# Mutational analysis of a nanobody against a Sphingobacterium histidine kinase

The target is a histidine kinase from Sphingobacterium.

Target sequence, possibly a single domain: MTAFLDKIFGSKIEVDMAKAGLEAELSFLEARMDTHLAKRVLEGGDSPDILTKYTAFLKEMLALDMHTVISIGKELDLLAAYLDLYQGSEKQDLFIRFDPAVDCTKMVPPLVIFPLVGNALQYGYNSMERYPLKIKVRAFEKMLTVEVSNRINHYVASQGETLIIHRYRNRLLSLFPDRHTLFSNSNSNTFKATLQIRW

Starting nanobody, numbered sequentially along the chain: QVQLVESGGGLVQAGGSLRLSCAASGRTDDISGMGWFRQAPGKEREFVAVVYWLSGRTDYAHSVKGRFTISRDNAKNTVYLQMNSLKPEDTAVYYCAVGLIDDPSGEYGYWGQGTQVTVSS

Predicted complex (target, then binder):
């Protein structure tokens, strides 16, 4: 009797947790295989150099396991390559400033900062040199801070409430319960998202 | 297997310079990064510097920033550590390490035998 009642009344909680788990997994898988990047490389990359770089990048991405960890230094290596590929495959202006600083030996779940950057690449207005996509990463002994800012794209209703960000929130909740914050601020010119993870 | 051959250690006066090198051979197609660690007597092994294969990014321990430079030979699986403005605190055994793409948890799977660096005051 008790197990039967628990099954009935607990089933909505189990369904909600399963959905959140699937959304978290989708956040990782979409970061691992960014189809927008793939299209740009295959359509825009005429040189063998860009295809060689993409192949090396994809080998490393496909080796990632969402249930393990990598060093924060390796996360930033992957991110730098990701940004270089976007830059090298862009036919129009794309302005990016990547500013990482690492002073720790901490490990992170793979691609944990990628959705924040991918969201800005997809929805930001990054074709103005004065207003570049800025990615600032500070990895210190007690905390990881990631700030991503871009020129507001007036054709986007809410950059902080995209499907990318929705799935990302589910992944962060699964990985860092009570140990993370994700918030955004905007004004008439700039959108800025901030992630903080306490170790 | 990956084999690591280190060279360049030795004795130097404070303020001097040394250049370490490390060549990787064997299974080198999947190198993810190569770097340097050091261990002083009575202390734990500590990170010094790394260069990543995918992006070419480098990272340094705070204690060596501005004095040490890691570099990679583009044509070979060889890394160098240029150590300038050496201090007695830099005295340690320096180990070359390599990590492969599929190493679990981003660990360095292969290590050299180490080379002694001694900085006299």
């Amino acid at each position: 009797m008790t197990a039967f009642l628990d099954k009935i009344f607990g089933s909505k909680i189990e369904v909600d947790m399963a959905k959140a788990g699937l959304e978290a997994e989708l956040s990782f898988l979409e970061a691992r295989m960014d189809t927008h990047l793939a299209k740009r490389v295959l359509e825009g990359g005429d040189s063998p150099d860009i295809l060689t770089k993409y192949t090396a990048f994809l080998k490393e991405m496909l080796a990632l396991d969402m249930h393990t960890v990598i060093s924060i230094g390796k996360e930033l290596d992957l991110l730098a390559a990701y940004l270089d590929l976007y830059q090298g495959s862009e036919k129009q202006d794309l302005f990016i400033r990547f500013d990482p600083a690492v002073d720790c030996t901490k490990m992170v779940p793979p691609l944990v900062i990628f959705p924040l950057v991918g969201n800005a690449l997809q929805y930001g207005y990054n074709s103005m040199e004065r207003y570049p996509l800025k990615i600032k990463v500070r990895a210190f002994e007690k905390m990881l801070t990631v700030e991503v800012s871009n020129r507001i794209n007036h054709y986007v209703a809410s950059q902080g409430e995209t499907l990318i960000i929705h799935r990302y929130r589910n992944r962060l909740l699964s990985l860092f319960p009570d140990r993370h914050t994700l918030f955004s601020n905007s004004n008439s010119n700039t959108f800025k998202a901030t992630l903080q993870i306490r170790w | 297997q990956v084999q690591l051959v280190e060279s360049g250690g030795g004795l130097v006066q404070a303020g001097g310079s040394l250049r370490l090198s490390c060549a990787a051979s064997g299974r080198t197609d999947d190198i993810s990064g190569m770097g340097w660690f050091r261990q002083a007597p009575g202390k734990e092994r500590e990170f010094v510097a790394v260069v990543y294969w995918l992006s070419g990014r480098t990272d340094y321990a705070h204690s060596v920033k501005g004095r040490f430079t890691i570099s990679r030979d583009n044509a070979k699986n060889t890394v160098y550590l240029q150590m300038n403005s050496l201090k007695p605190e830099d005295t340690a055994v320096y180990y070359c390490a390599v990590g492969l793409i599929d190493d679990p948890s981003g660990e360095y799977g292969y290590w050299g035998q180490g080379t002694q660096v001694t900085v006299s005051s």

All structures and outcomes described here are computed predictions, with no experimental measurement behind them.

## 1. Tyr52, Arg57 and Ser105

The first candidate gives the nanobody phenylalanine in place of Tyr52, glutamate in place of Arg57 and leucine in place of Ser105. It scores far below the starting design, which remains the template, the best design so far.

In the template's CDR2 loop, Tyr52 rests against target Gly73, Lys74 and Asp77, while Arg57 hydrogen-bonds to the backbone of target Gly73 and lies over Leu76 and Ala80. Ser105, in CDR3, only grazes the kinase. The candidate cannot be placed reliably on the target. Repulsion between Glu57 and target Asp77 is plausible, but the mutations' effects cannot be separated.

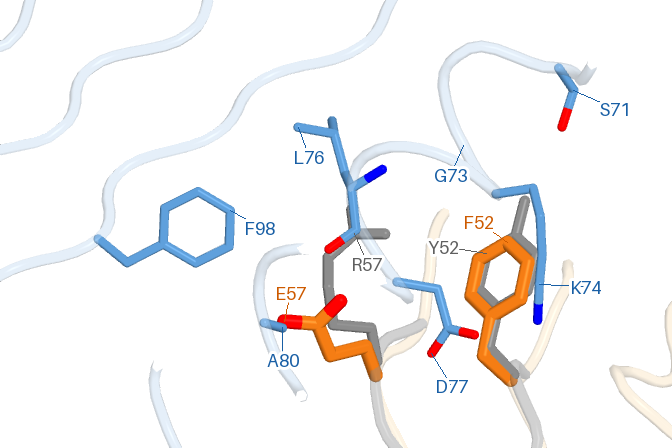
Phenylalanine in place of Tyr52 and glutamate in place of Arg57 are overlaid on the template pose near target Gly73, Lys74 and Asp77, with old side chains gray, new ones orange and target residues blue. In every panel, a dashed line is a polar contact in that particular model; some don't hold up in repeat predictions, and the text doesn't count them.

## 2. Glu107

Leucine in place of Glu107, in CDR3, leaves the modelled interaction essentially unchanged. Neither side chain makes a lasting contact with the target, which may explain why removing the charge matters so little here. The template is kept.

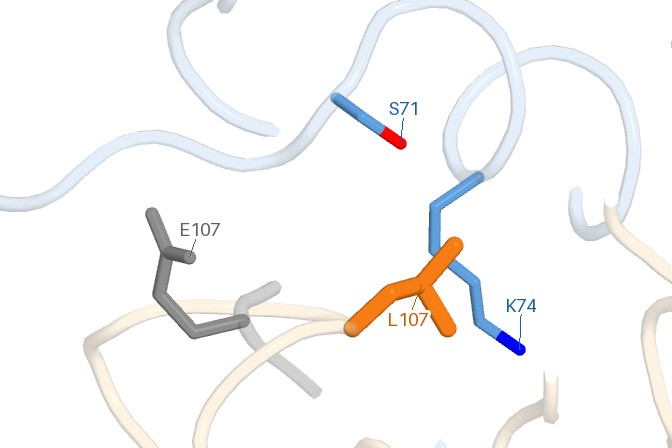
Leucine in place of Glu107 is shown with target Ser71 and Lys74.

## 3. Asp30, Ser32 and Ile101

Glutamine in place of Asp30, glycine in place of Ser32 and leucine in place of Ile101 are together strongly disfavored by the calculation. In the template's CDR1, Asp30 forms a salt bridge with target Lys59 and Ser32 hydrogen-bonds to target Lys74, while Ile101 of CDR3 leans on target Glu60. The candidate, whose position is uncertain, lacks both the charge and the hydroxyl that engage these lysines. Either loss could contribute, as could leucine's different branching.

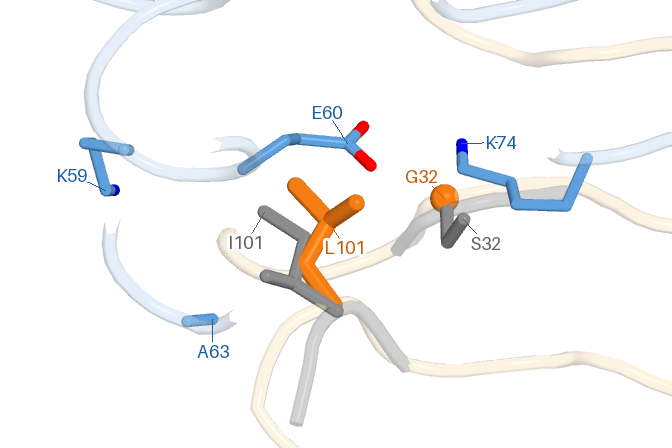
Leucine in place of Ile101 and glycine in place of Ser32 are overlaid on the template pose near target Lys59, Glu60 and Lys74.

## 4. Leu54

With glutamate in place of Leu54, the modelled interaction gets much weaker. This CDR2 leucine nestles among target Ala56, Phe57, Glu60, Leu78 and Ala81, a mostly nonpolar helical surface. Glutamate yields no dependable arrangement, probably because its carboxylate would have to shed water and sit beside the like charge of target Glu60.

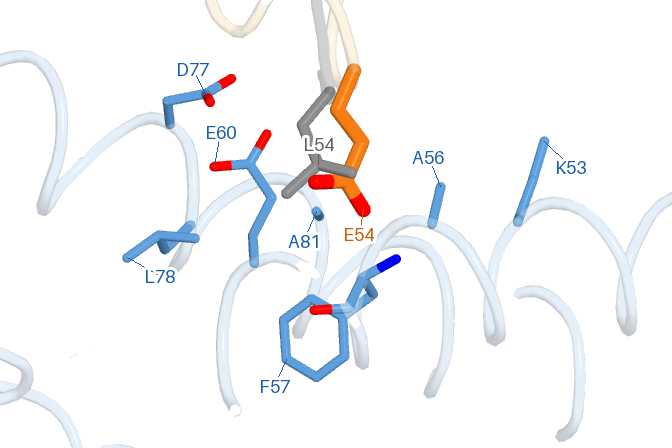
Glutamate in place of Leu54 is overlaid on the template pose among target Phe57, Glu60, Leu78 and Ala81.

## 5. Ser55

Phenylalanine in place of Ser55, in CDR2, is computed to be highly unfavorable. The serine hydrogen-bonds to target Asp77 through both backbone and side chain. Phenylalanine removes the hydroxyl and adds a ring that probably crowds the helix, and no convincing complex emerges.

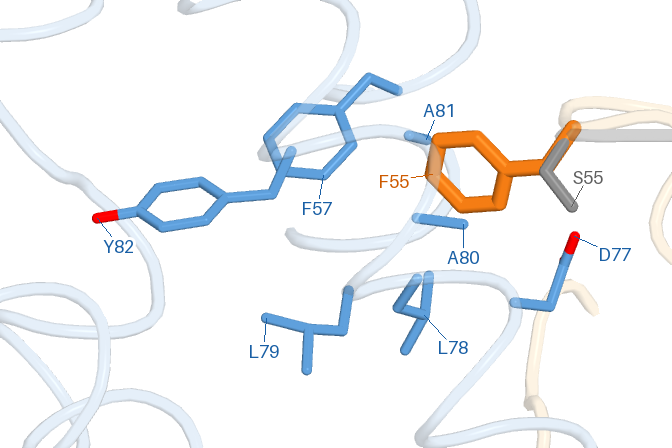
Phenylalanine in place of Ser55 is overlaid on the template pose near target Asp77, Ala80 and Ala81.

## 6. Tyr52, Gly56 and Ile101

A candidate with isoleucine in place of Tyr52, tyrosine in place of Gly56 and proline in place of Ile101 scores far below the template. Its contacts are unresolved, and each mutation is suspect. Isoleucine lacks the flat ring that covers target Gly73, tyrosine adds bulk where Gly56 skims target Asp77, and proline may distort CDR3 beside target Glu60.

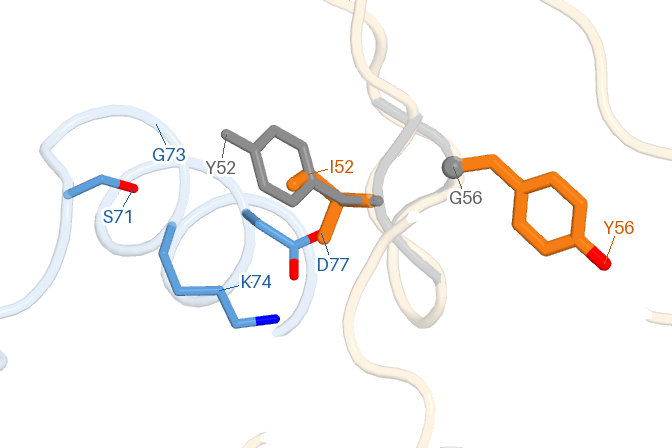
Isoleucine in place of Tyr52 and tyrosine in place of Gly56 are overlaid on the template pose near target Gly73, Lys74 and Asp77.

## 7. Ser32, Tyr52 and Asp59

Threonine in place of Ser32, glutamine in place of Tyr52 and leucine in place of Asp59 make the modelled interaction much weaker. Threonine keeps a hydroxyl that could in principle reach target Lys74, and Asp59 of CDR2 only brushes target Gly73. Loss of the Tyr52 ring is therefore a reasonable explanation, although it is not isolated and the candidate has no well-defined placement.

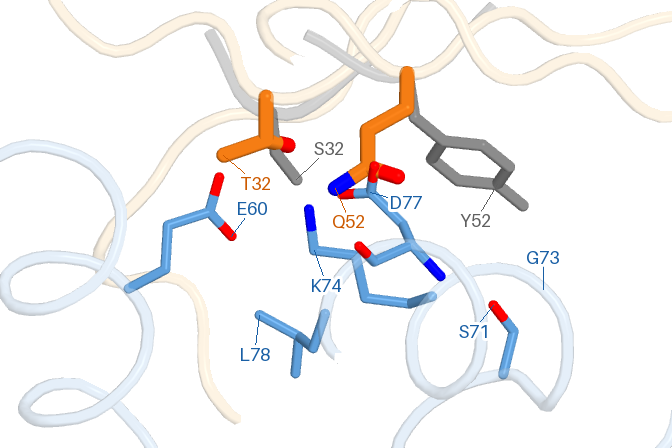
Glutamine in place of Tyr52 and threonine in place of Ser32 are overlaid on the template pose near target Glu60, Lys74 and Asp77.

## 8. Asp30, Ser105 and Gly106

With arginine in place of Asp30, histidine in place of Ser105 and glutamine in place of Gly106, the candidate scores about level with the template. The salt bridge to target Lys59 disappears, and neither Arg30 nor Gln106 finds a stable partner. However, His105 rests on target Thr68 and hydrogen-bonds to it, and nanobody Glu107 gains a hydrogen bond to target Ser71. Gains may offset losses, and the salt bridge appears dispensable in this setting. The mutations are not carried forward.

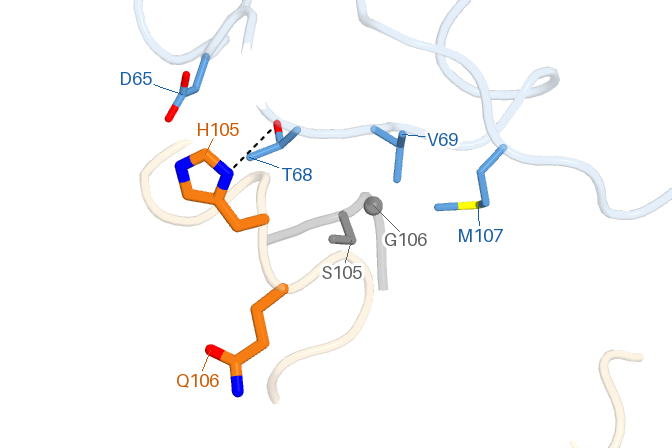
Histidine in place of Ser105 and glutamine in place of Gly106 are shown with target Thr68, Val69 and Met107.

## 9. Arg57

Lysine in place of Arg57 is strongly disfavored by the calculation. The complex becomes uncertain even though the positive charge is preserved. Arginine's longer reach and flat guanidinium group may be what let it meet the backbone of target Gly73 while covering Leu76 and Ala80.

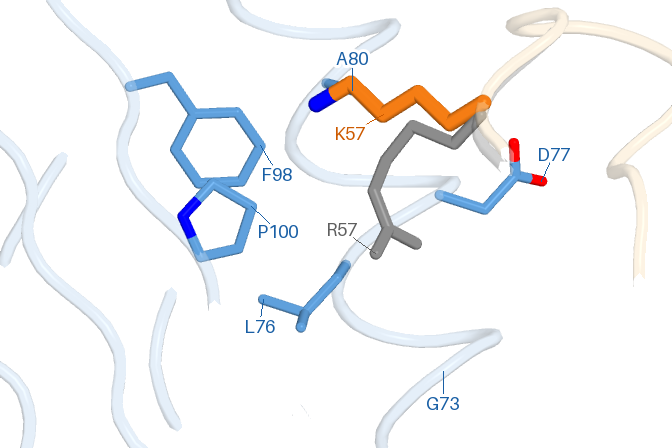
Lysine in place of Arg57 is overlaid on the template pose near target Gly73, Leu76 and Ala80.

## 10. Tyr52, Gly56 and Gly106

Combining methionine in place of Tyr52, histidine in place of Gly56 and isoleucine in place of Gly106 is computed to be very unfavorable. No new contacts can be assigned with confidence. Flexible methionine may substitute poorly for the ring against target Gly73, Lys74 and Asp77, and replacing the glycines could crowd the interface or restrict the loops.

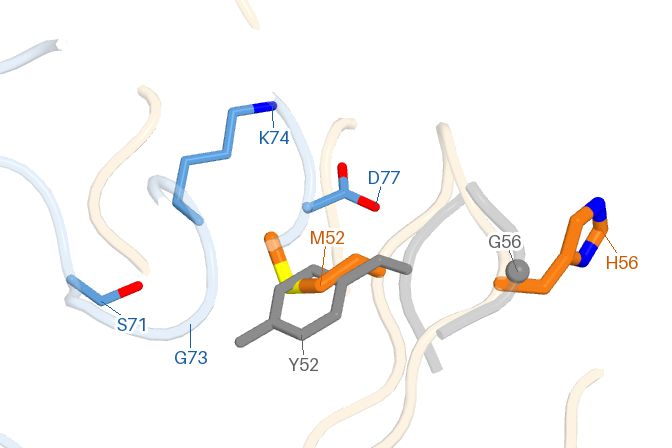
Methionine in place of Tyr52 and histidine in place of Gly56 are shown with target Gly73, Lys74 and Asp77.

## 11. Tyr52, Arg57 and Ser105

This candidate carries tryptophan in place of Tyr52, glutamate in place of Arg57 and leucine in place of Ser105, and it scores far below the template. Like the first candidate, from which it differs only at position 52, it has no reliable orientation. Since even lysine is poorly tolerated at position 57, losing the arginine could account for both results, leaving open whether another aromatic residue could replace Tyr52.

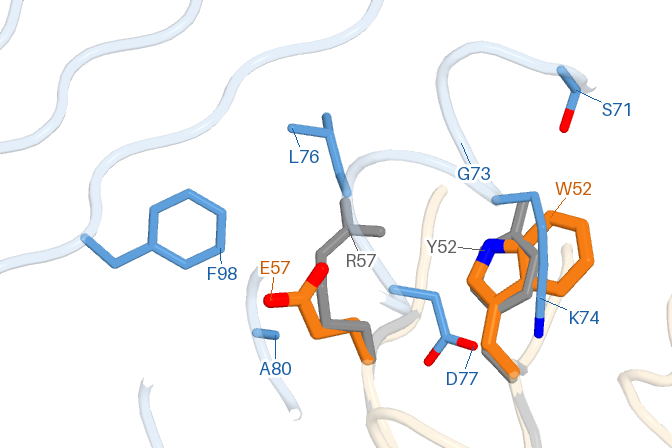
Tryptophan in place of Tyr52 and glutamate in place of Arg57 are overlaid on the template pose near target Gly73, Leu76 and Asp77.

## 12. Tyr52

Threonine in place of Tyr52 makes the modelled interaction much weaker. This single mutation is enough to leave the complex poorly defined. Threonine retains a hydroxyl but is probably too short to cover target Gly73, Lys74 and Asp77 as the ring does.

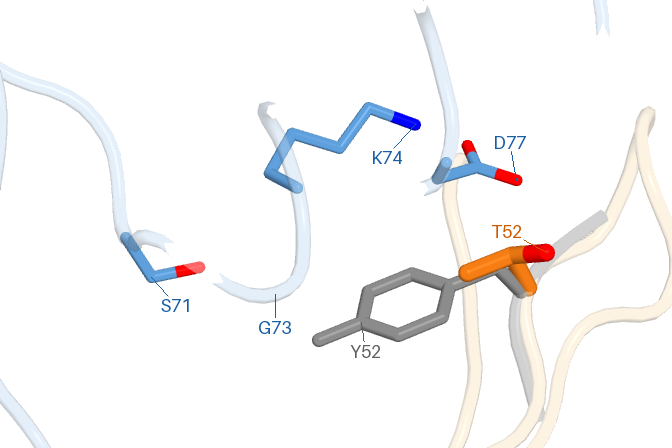
Threonine in place of Tyr52 is overlaid on the template pose near target Gly73, Lys74 and Asp77.

## 13. Ser32, Tyr52 and Leu54

Glycine in place of Ser32, glutamine in place of Tyr52 and arginine in place of Leu54 are jointly computed to be highly unfavorable. They remove the hydroxyl and ring that meet target Lys74 and direct a charge toward the nonpolar patch around target Phe57. No trustworthy placement results, in keeping with the single mutations at positions 52 and 54. The starting design is still the template.

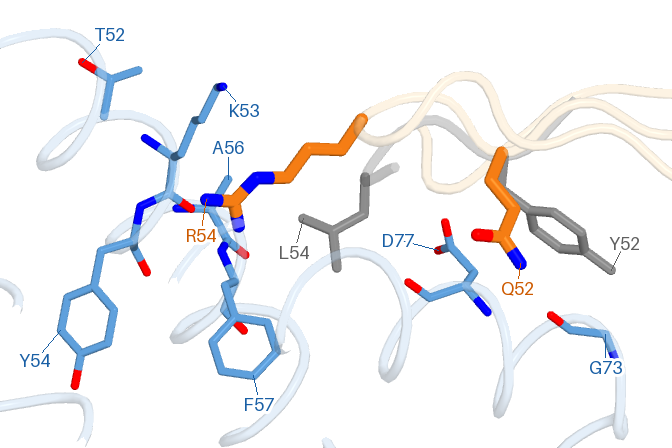
Arginine in place of Leu54 and glutamine in place of Tyr52 are overlaid on the template pose near target Ala56, Phe57 and Asp77.

## 14. Tyr108

Phenylalanine in place of Tyr108, in CDR3, is favored by the calculation, and this candidate becomes the template. Neither ring contacts the target consistently, but nanobody Tyr52 gains a hydrogen bond to target Ser71. Removing the hydroxyl may alter how the loops settle, although the contacts do not reveal a mechanism.

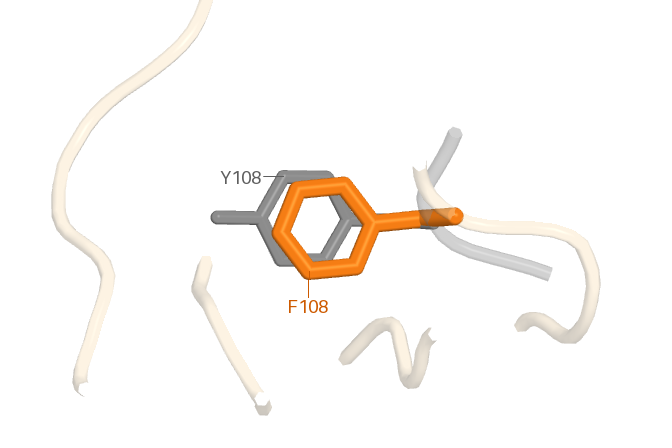
Phenylalanine in place of Tyr108 is shown with no target residue near enough to draw.

## 15. Asp102

With glutamate in place of Asp102, the candidate scores below the Phe108 template, which is retained. The CDR3 aspartate lightly touches target Ala63, whereas the longer glutamate has no persistent partner. So marginal a contact does not readily explain the decline.

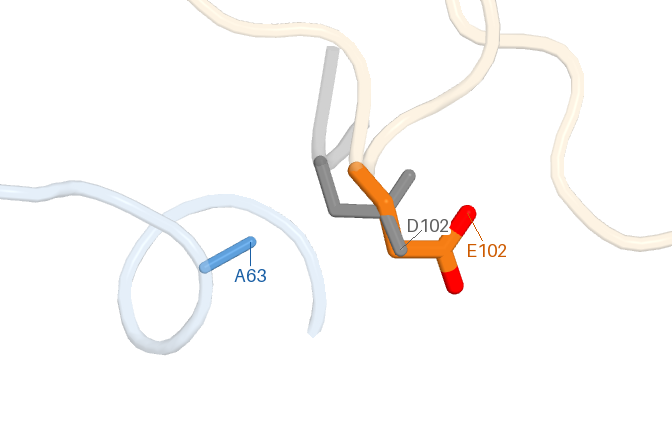
Glutamate in place of Asp102 is shown with target Ala63.

## 16. Gly33, Asp102 and Glu107

With histidine in place of Gly33, glutamate in place of Asp102 and leucine in place of Glu107, the modelled interaction gets stronger, and all three mutations are kept. Nanobody Leu107 settles against target Met107, a suitably hydrophobic partner that Glu107 only grazes in the template. His33, in CDR1, and Glu102 form no lasting target contacts. Elsewhere, nanobody Pro104 meets target Ala63, and Ser105 forms a backbone-to-backbone hydrogen bond with target Ser71, which loses its bond to Tyr52.

Leu107 alone is neutral in the starting design, Glu102 alone is unfavorable in the Phe108 template, and His33 is never tested separately. The gain therefore belongs to the combination, perhaps through a repositioning of CDR3.

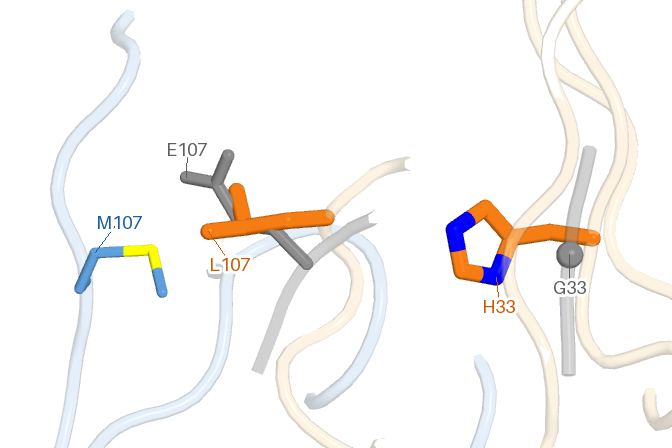
Leucine in place of Glu107 and histidine in place of Gly33 are shown with target Met107.

## The resulting design and the target's preferences

Candidate 16 is the best design overall. Carrying His33, Glu102, Leu107 and Phe108, it scores far above the starting nanobody and has a confidently predicted interface.

Final sequence: QVQLVESGGGLVQAGGSLRLSCAASGRTDDISHMGWFRQAPGKEREFVAVVYWLSGRTDYAHSVKGRFTISRDNAKNTVYLQMNSLKPEDTAVYYCAVGLIEDPSGLFGYWGQGTQVTVSS

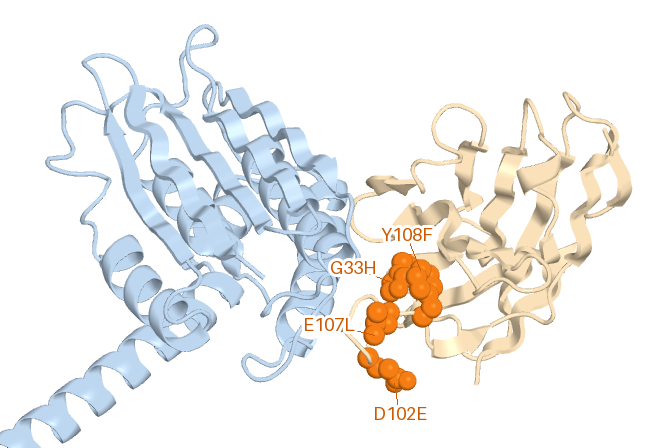
The final complex is shown with the target pale blue, the nanobody pale orange and side chains that differ from the start as orange spheres.

The predictions favor a binder whose CDR2 fits closely against the target's helices. They prefer the tyrosine ring at position 52 over target Gly73, Lys74 and Asp77, and nonpolar leucine at 54 in the patch around target Phe57 and Leu78. Position 55 is best served by a small hydrogen-bonding serine facing target Asp77, and 57 by arginine along target Leu76 and Ala80, although its bond to Gly73 is absent from the final model. The changes to avoid, each strongly disfavored alone, are a short threonine at 52, a negative charge at 54, a bulky ring at 55 and even lysine at 57.

Around this core, binder Asp30, Ser32 and Ile101 offer a carboxylate, a hydroxyl and an aliphatic chain to target Lys59, Lys74 and Glu60 respectively, though none is tested alone and the salt bridge appears replaceable. The computed gains come with CDR2 intact, phenylalanine at 108, and a combination of mutations that gives CDR3 nonpolar contacts with target Ala63 and Met107 and a backbone hydrogen bond to target Ser71.